# Recognizing a mixed polar and nonpolar surface on a HicB antitoxin

The target, a type II toxin-antitoxin system HicB family antitoxin from Vampirovibrio sp., presents a helix beside a sheet and its loops. Exposed nonpolar side chains lie among charges of both signs. A binder must cover the former while compensating any polar groups it withdraws from water.

Target sequence: MSNSNEKNLEYYLALPWSFSIEKKNDAGEYYFARVNELKCFTHGQTADEAMKNIMEALQLHIEASIEDGTPIQEPPKPEEFKGQIAYRTKPEKHYQIAKEANRRNISINKLIDQAVDSVISA

Starting antibody Fv: VH: QVQLQQSGAEVMKPGASVKISCKGTGYKKVFLSIEWVKQRPGHGLERIGEIHPGLGTINYNEKFRGKATFTADKSSKTAYMQLSSLTSEDSAVYYCARIGYGPYSLDYWGQGTSVTVSS VL: DVLMTQTPLSLPVSLGDQASISCRSSQSLLDSNGNTYLEWYLQKPGQSPKLLIYKVSNRASGVPDRFSGSGSGTDFTLKISRVEAEDLGVYYCFQDIDLPFTFGGGTKLEIK

A model of the two together, with the target as the first chain:
């Protein structure tokens, strides 16, 4: 049963890391990229180059952390979420939500999902 | 144990160039990013920029663009900074430091390299 | 560039006193994930700087608990509850949230 608790490079690379890329002008035009869950960043002259570089930077970050024995903060995993959200609101808004869902001939849950999709897709 | 050993003090004339080395030892496999820091008497610490030897990427503080040039040799785990067109304002102690991933900060520093530009 | 302003420039103390050093940034050091990347370094006479505090309030390995960091947004403080001789030197704050990463001007802690 060796290595049952060991997390290796393949384990960490498979995690659902999130990335940010930002165009910057402070040293000429370039793109700054980071792994949001780690202090792991790089840059490139194009967004594609910055994305390629941040993927490589992530791998090197993980390799160095494993080599040093440094804990690696993990991103949240989708399977840790059951899809149940408790939403509390004022009676007036609850009425408005129900009324609009009925007008569109959809459930309240579907209406809320559509509204949330526009925010998390933006 | 990681150690960063820098090259020795340099006395230079105005207009010349100087190349400072920073050799890492105690690394297992990965040569991490190296930051370069300037310290003039009375001016504190000032970041020059960084080189990531694994990626080959370099970031300069714009103030030092054209003044500093970074290179690295992955096989010898040595980073280099060249300073060009030296003036008296370049007289300083220059440090290299490693970006550590545990505390996400400059966890190991070289001993510093004194550069003196005499006019 | 993010400007890091430290006060005071010089802080004379007696051994055993409490010391307090301020660092102010020209913009928030809070990232989109809720992390604040503010660090403190101590440079003792004749030595290279050493990491003291990271992410505002976390002590680096081997740093005594008489050192504490606090603050948020743009205002940060390093406190030493009882100054010892080994604490003397120059303290620097440092931000590494946005390029170019920048140091504060330094605060010299010295015996009065």
């Amino acid at each position: 049963m060796s290595n049952s608790n060991e997390k290796n490079l393949e384990y960490y690379l498979a995690l659902p890391w999130s990335f940010s890329i930002e165009k910057k002008n402070d040293a000429g035009e370039y793109y700054f990229a980071r792994v949001n869950e780690l202090k792991c960043f790089t840059h490139g002259q194009t967004a594609d180059e910055a994305m390629k570089n941040i993927m490589e930077a992530l791998q090197l970050h993980i390799e160095a952390s494993i080599e040093d024995g440094t804990p690696i903060q993990e991103p949240p995993k989708p399977e840790e979420f059951k899809g149940q959200i408790a939403y509390r609101t004022k009676p007036e808004k609850h009425y408005q939500i129900a009324k609009e869902a009925n007008r569109r001939n959809i459930s309240i849950n579907k209406l809320i999902d559509q509204a949330v999709d526009s925010v998390i897709s933006a | 144990q990681v150690q960063l050993q820098q090259s020795g003090a340099e006395v230079m004339k105005p207009g010349a160039s100087v190349k400072i080395s920073c050799k890492g030892t105690g690394y297992k496999k990965v040569f991490l990013s190296i930051e370069w820091v300037k310290q003039r008497p009375g001016h504190g610490l000032e970041r020059i920029g960084e080189i990531h030897p694994g990626l080959g990427t370099i970031n300069y503080n714009e103030k030092f663009r054209g003044k500093a040039t970074f290179t690295a040799d992955k096989s010898s785990k040595t980073a280099y900074m060249q300073l060009s067109s030296l003036t008296s304002e370049d007289s300083a102690v220059y440090y290299c430091a490693r970006i550590g991933y545990g505390p996400y900060s400059l966890d190991y520093w070289g001993q510093g390299t004194s550069v003196t530009v005499s006019s | 560039d993010v400007l890091m302003t430290q006060t005071p420039l010089s802080l004379p103390v007696s051994l055993g006193d409490q010391a307090s050093i301020s660092c102010r940034s020209s913009q928030s050091l809070l990232d989109s994930n809720g992390n604040t990347y503010l660090e403190w370094y101590l440079q003792k006479p004749g030595q290279s700087p050493k990491l003291l505090i990271y992410k505002v309030s976390n002590r680096a390995s081997g740093v005594p608990d008489r050192f504490s960091g606090s603050g948020s947004g743009t205002d940060f403080t390093l406190k030493i509850s009882r100054v010892e001789a080994e604490d003397l030197g120059v303290y620097y704050c440092f931000q590494d949230i946005d390029l170019p990463f920048t140091f504060g001007g330094g605060t010299k802690l010295e015996i009065k």

Antibody residues are marked HC (heavy chain) or LC (light chain) and numbered sequentially along each chain; unmarked residues are the target's. All structures and binding effects here come from computation rather than experiment. Each variant is built on the running best and compared with it, and only improvements are carried forward.

## 1. LC D98A

I'd call LC D98A neutral for predicted binding. Alanine gives up this CDR-L3 position's salt bridge to K24, while neighbors gain contacts with R34 and F32. The ion pair appears dispensable, perhaps because water competes well for both charges.

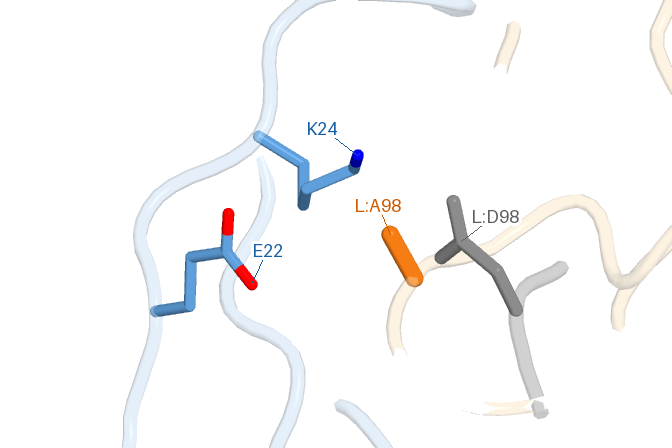
LC D98A near E22 and K24, with the old side chain gray, the new one orange and target residues blue. Throughout, dashed lines are the polar contacts of just the one model drawn; the text goes by what most predictions agree on, which may be fewer bonds.

## 2. HC Y27K and HC Y104L

When HC Y27K and HC Y104L are introduced, modelled binding is essentially unchanged. HC position 27, in CDR-H1, only grazes E67 either way. In CDR-H3, leucine loses the tyrosine's packing against K39 and H61 and its backbone hydrogen bond to K39. The HC G102 backbone now bonds to K39, which may compensate.

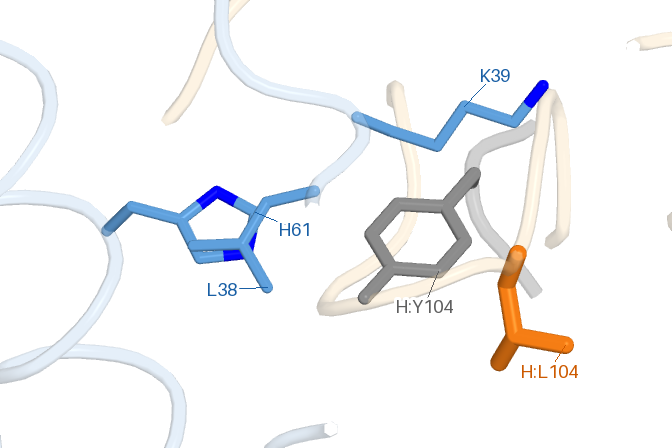
HC Y104L with L38, K39 and H61.

## 3. LC N33Q

Predicted binding after LC N33Q is about the same. The longer amide in CDR-L1 still rests against N36 but no longer bonds to its backbone, suggesting that this hydrogen bond contributes little.

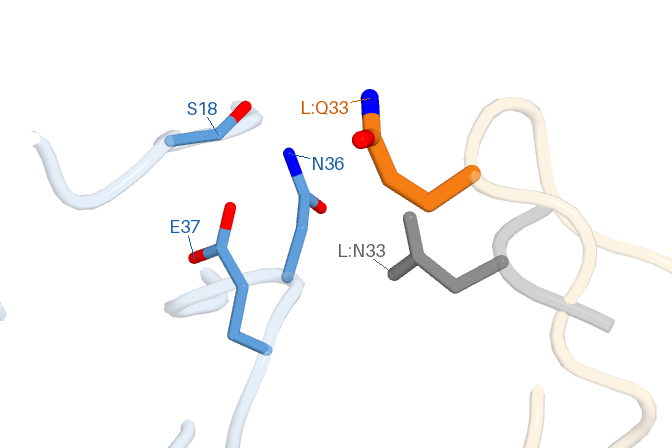
LC N33Q with S18, N36 and E37.

## 4. HC Y101F and LC Y37M

HC Y101F with LC Y37M may leave the binder about equally potent, as modelled. The CDR-H3 phenylalanine lies along A64, S65, D68 and T70, and its backbone bonds to H61. Meanwhile K39 loses packing from LC position 37 and HC Y104, and its salt bridge to LC E39. Gains and losses may cancel.

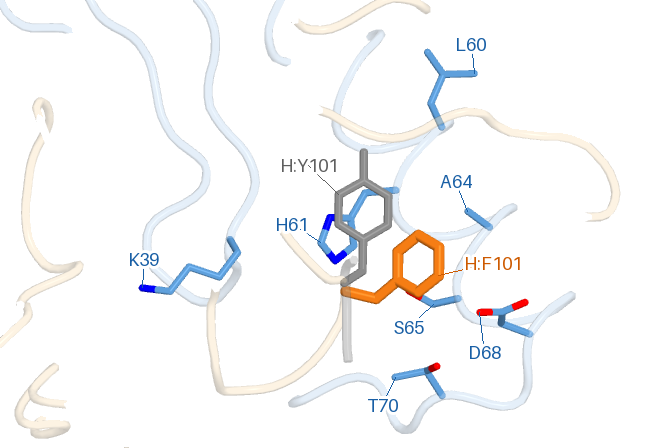
HC Y101F with K39, H61, A64, S65, D68 and T70.

## 5. HC G102Y and LC D96N

I'd call HC G102Y with LC D96N a loser for predicted binding. No reliable pose emerges, so only the old contacts offer clues. Tyrosine adds bulk where the CDR-H3 glycine skims T70, and asparagine removes the CDR-L3 charge paired with K39. Either could be responsible.

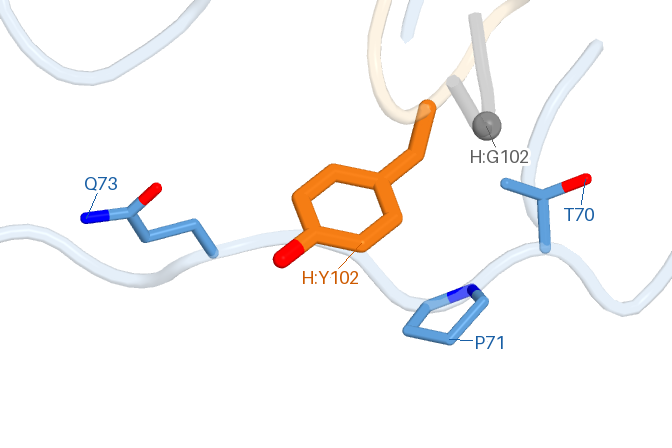
HC G102Y near T70, P71 and Q73.

## 6. HC Y101A and LC N35R

When HC Y101A and LC N35R are introduced, predicted binding improves. Alanine sits against A64 and S65, where tyrosine touched H61 and A64. LC N35 had no steady partner, whereas arginine reaches from CDR-L1 to bond with the N36 backbone and lie against N36 and E37. A closer fit to the helix and a longer reach to the loop could both help. The pair enters the running best.

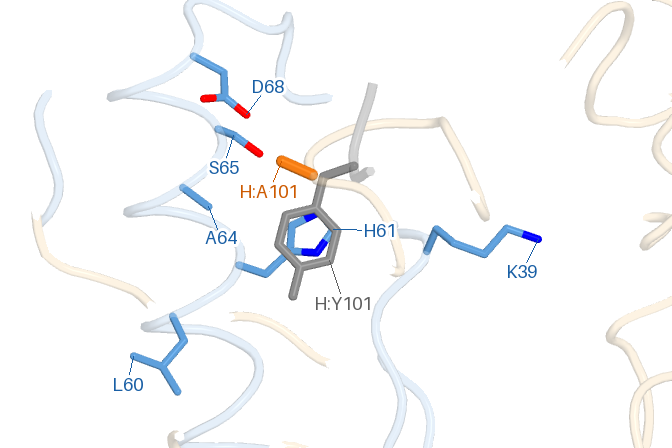
HC Y101A with H61, A64, S65 and D68.

## 7. HC L55Y

Computed binding after HC L55Y is weaker. The CDR-H2 leucine packs against E56, A57 and L60 on the helix, while the tyrosine variant has no dependable pose. The ring may be hard to accommodate with the surrounding residues unchanged.

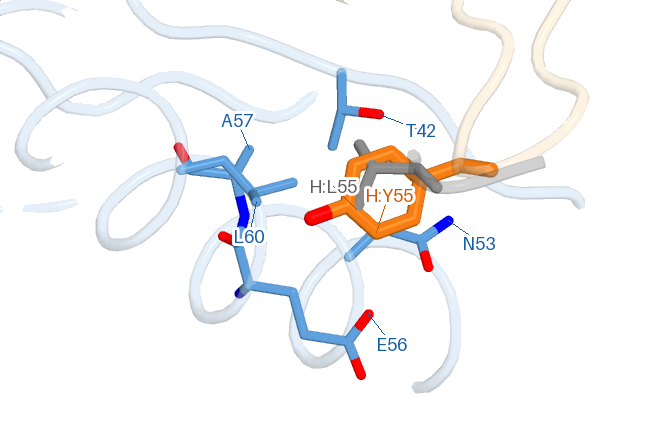
HC L55Y near T42, E56, A57 and L60.

## 8. LC D96S

LC D96S is predicted to render the binder less potent. Serine hydrogen-bonds to K39, but the salt bridge to that lysine and a backbone bond to R34 are gone. A neutral hydroxyl seems a poor replacement for a carboxylate here.

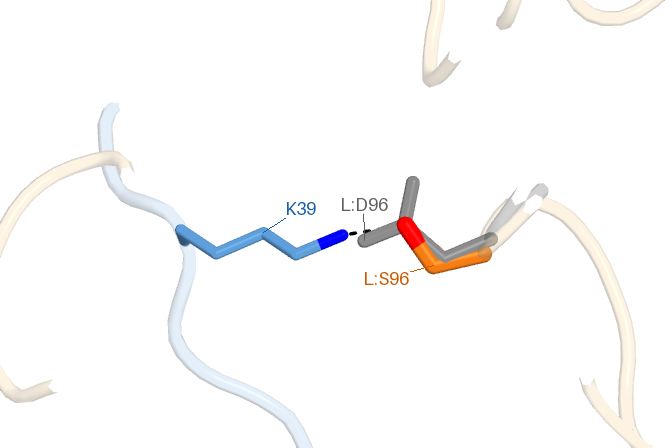
LC D96S beside K39.

## 9. HC G102I

I'd call HC G102I a heavy loser for predicted binding. In the running best, the glycine backbone hydrogen-bonds to S65; with isoleucine, no credible pose is found. As with the tyrosine tried here, a large side chain may obstruct close approach or disfavor a turn that glycine adopts easily.

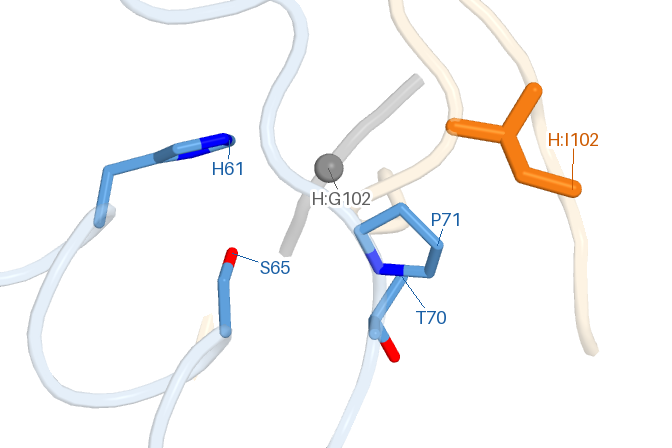
HC G102I near H61, S65, T70 and P71.

## 10. HC Y27N and HC T57M

When HC Y27N and HC T57M are introduced, modelled binding weakens. HC Y27 only brushes E67, and HC T57 in CDR-H2 lightly touches T42, H43 and N53. The variant's pose is uncertain, and these slender contacts do not explain the loss.

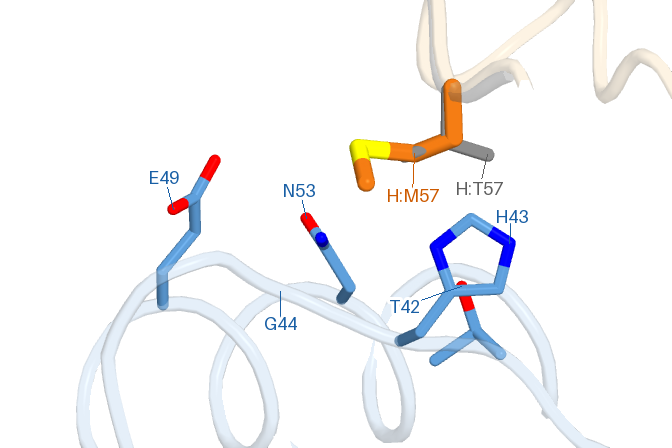
HC T57M near T42, H43 and N53.

## 11. HC A101S

Predicted binding after HC A101S is stronger. Serine keeps the packing against A64 and S65 and adds hydrogen bonds to D68 and T70. Next door, the HC G102 backbone bonds to T70 and HC P103 meets P71. A small hydroxyl appears to fasten CDR-H3 at the end of the helix without crowding it. The running best takes up this serine.

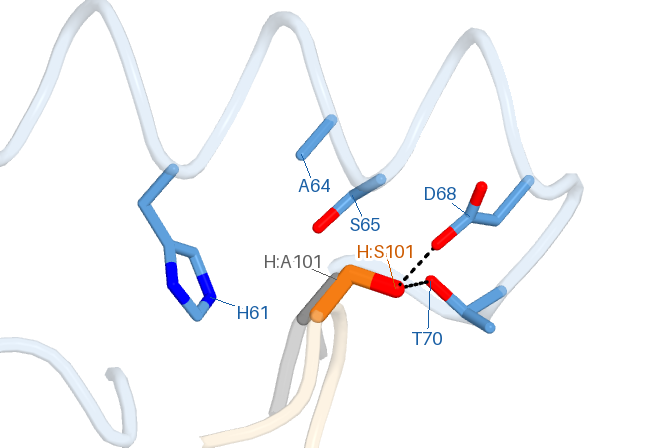
HC A101S with A64, S65, D68 and T70.

## 12. HC G54S, LC D98G and LC F101I

Together, HC G54S, LC D98G and LC F101I are expected to render the binder less potent. The serine gains contact with L60. Glycine removes both the K24 salt bridge and a like-charge approach to E22, and isoleucine loses the phenylalanine's packing against F32 and F41. CDR-H3 also loses hydrogen bonds. Since LC D98A was tolerated, the missing aromatic ring is a plausible but unproven cause.

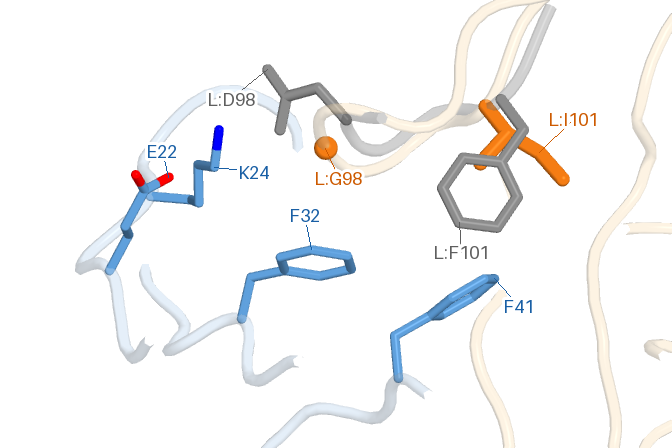
LC D98G and LC F101I with E22, K24, F32 and F41.

## 13. LC R35I

I'd call LC R35I a loser for computed binding. Isoleucine still touches N36 but cannot bond to its backbone through the side chain, and no longer reaches E37. CDR-H3 loses contacts with D68, T70 and P71, though others form elsewhere. The result supports a role for arginine's length and hydrogen-bond donors.

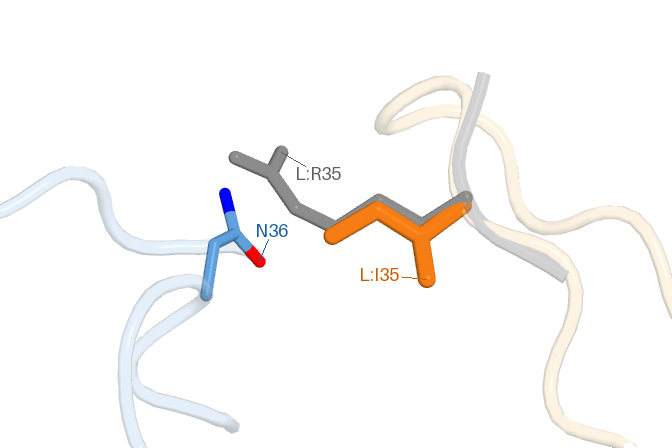
LC R35I beside N36, with the old binder laid onto the new pose.

## 14. HC S33A and LC L99Q

When HC S33A and LC L99Q are introduced, predicted binding improves. HC position 33 has no steady target contact before or after. In CDR-L3, glutamine retains the leucine's packing on F32, gives up Y30 and gains a backbone hydrogen bond to K24. A polar residue may suit this partly charged strand surface, although the alanine could act indirectly. Both are carried forward.

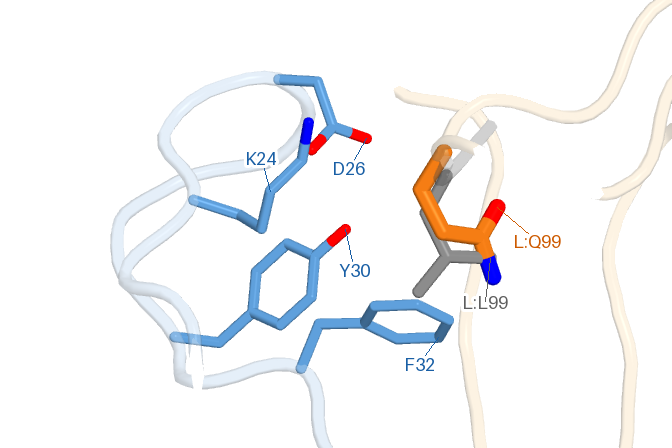
LC L99Q with K24, D26, Y30 and F32.

## 15. HC S101A and HC Y104F

Modelled binding after HC S101A and HC Y104F is weaker. Phenylalanine packs against T70 as tyrosine did. Alanine forfeits the hydrogen bonds to D68 and T70, and HC G102 also lets go of T70. This mirrors variant 11, pointing to the serine hydroxyl as the likelier loss.

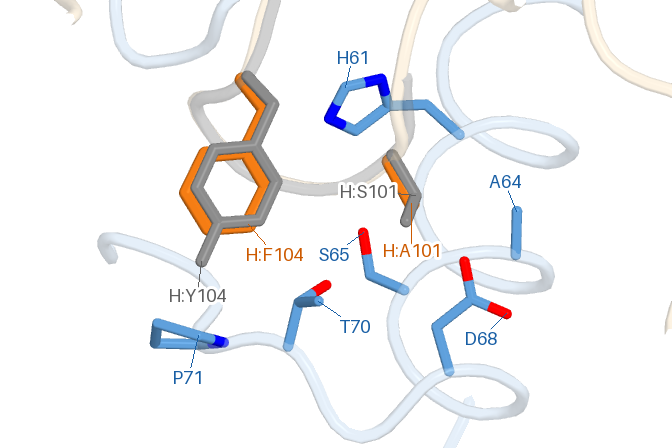
HC S101A and HC Y104F with A64, S65, D68 and T70.

## 16. HC E50V, HC L55Y and LC N33T

HC E50V, HC L55Y and LC N33T may leave predicted potency about equal. HC position 50 barely meets the target either way, and threonine abandons N36. The tyrosine bonds to T42 and packs against T42, N53, E56 and A57, while HC L32 takes over L60. Unfavorable alone, this ring is tolerated here, perhaps because the companion substitutions let CDR-H2 settle differently.

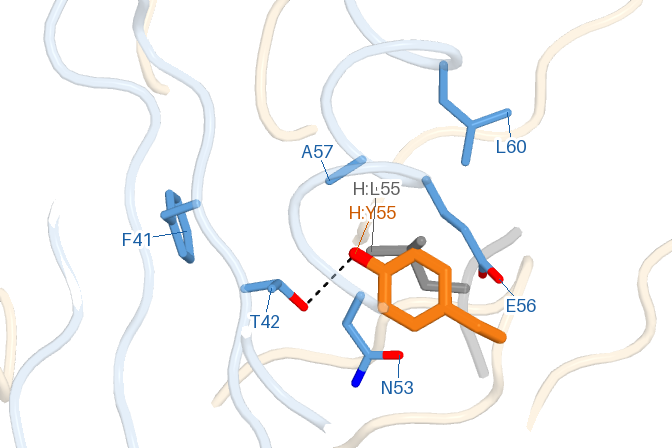
HC L55Y with T42, N53, E56, A57 and L60.

## 17. HC G54N, HC L55I and LC I97V

I'd call HC G54N, HC L55I and LC I97V a winning combination for predicted binding. Asparagine packs against L60, which glycine only grazed. Isoleucine keeps E56, A57 and L60 and adds N53, while valine preserves a backbone bond to R34. Nearby, HC T57 bonds to T42 and HC N59 to Y30. CDR-H2 seems better seated between helix and sheet, though no one substitution can be credited. All three are retained.

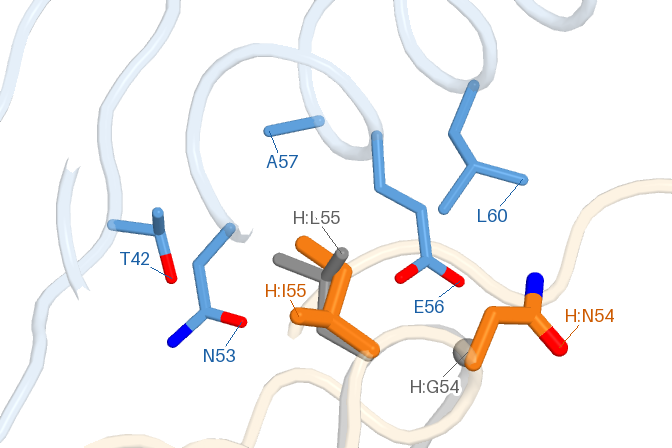
HC L55I and HC G54N with T42, N53, E56, A57 and L60.

## What this target wants from a binder

Variant 17 is the best overall, predicted to bind far better than the start and with a confidently modelled interface. It carries HC S33A, G54N, L55I and Y101S, and LC N35R, I97V and L99Q.

Final sequence: VH: QVQLQQSGAEVMKPGASVKISCKGTGYKKVFLAIEWVKQRPGHGLERIGEIHPNIGTINYNEKFRGKATFTADKSSKTAYMQLSSLTSEDSAVYYCARIGSGPYSLDYWGQGTSVTVSS VL: DVLMTQTPLSLPVSLGDQASISCRSSQSLLDSNGRTYLEWYLQKPGQSPKLLIYKVSNRASGVPDRFSGSGSGTDFTLKISRVEAEDLGVYYCFQDVDQPFTFGGGTKLEIK

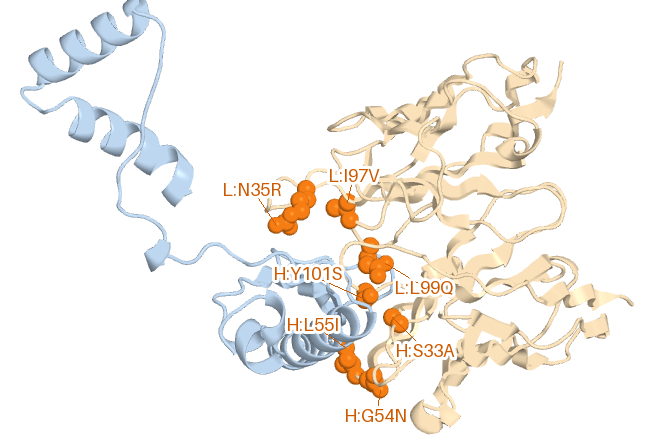
The final complex, with the target pale blue, the binder pale orange and side chains that differ from the start as orange spheres.

Along the helix and the loop beyond it, the predictions favor close approach: a small hydroxyl at HC 101 for D68 and T70, and glycine at HC 102, whose backbone bonds to H61, S65 and T70. A branched aliphatic residue at HC 55 covers A57 and L60.

On the sheet and its loops, they favor a carboxylate at LC 96 for K39 and a long hydrogen-bond donor at LC 35 for the N36 backbone. With less certainty, they favor an aromatic ring at LC 101 against F32 and F41, and glutamine at LC 99. The K24 salt bridge and the contacts of LC 33 appear optional.

The predictions argue against bulk at HC 102, neutralizing LC 96, stripping the polar groups from HC 101 or LC 35, and placing tyrosine at HC 55 without accompanying changes.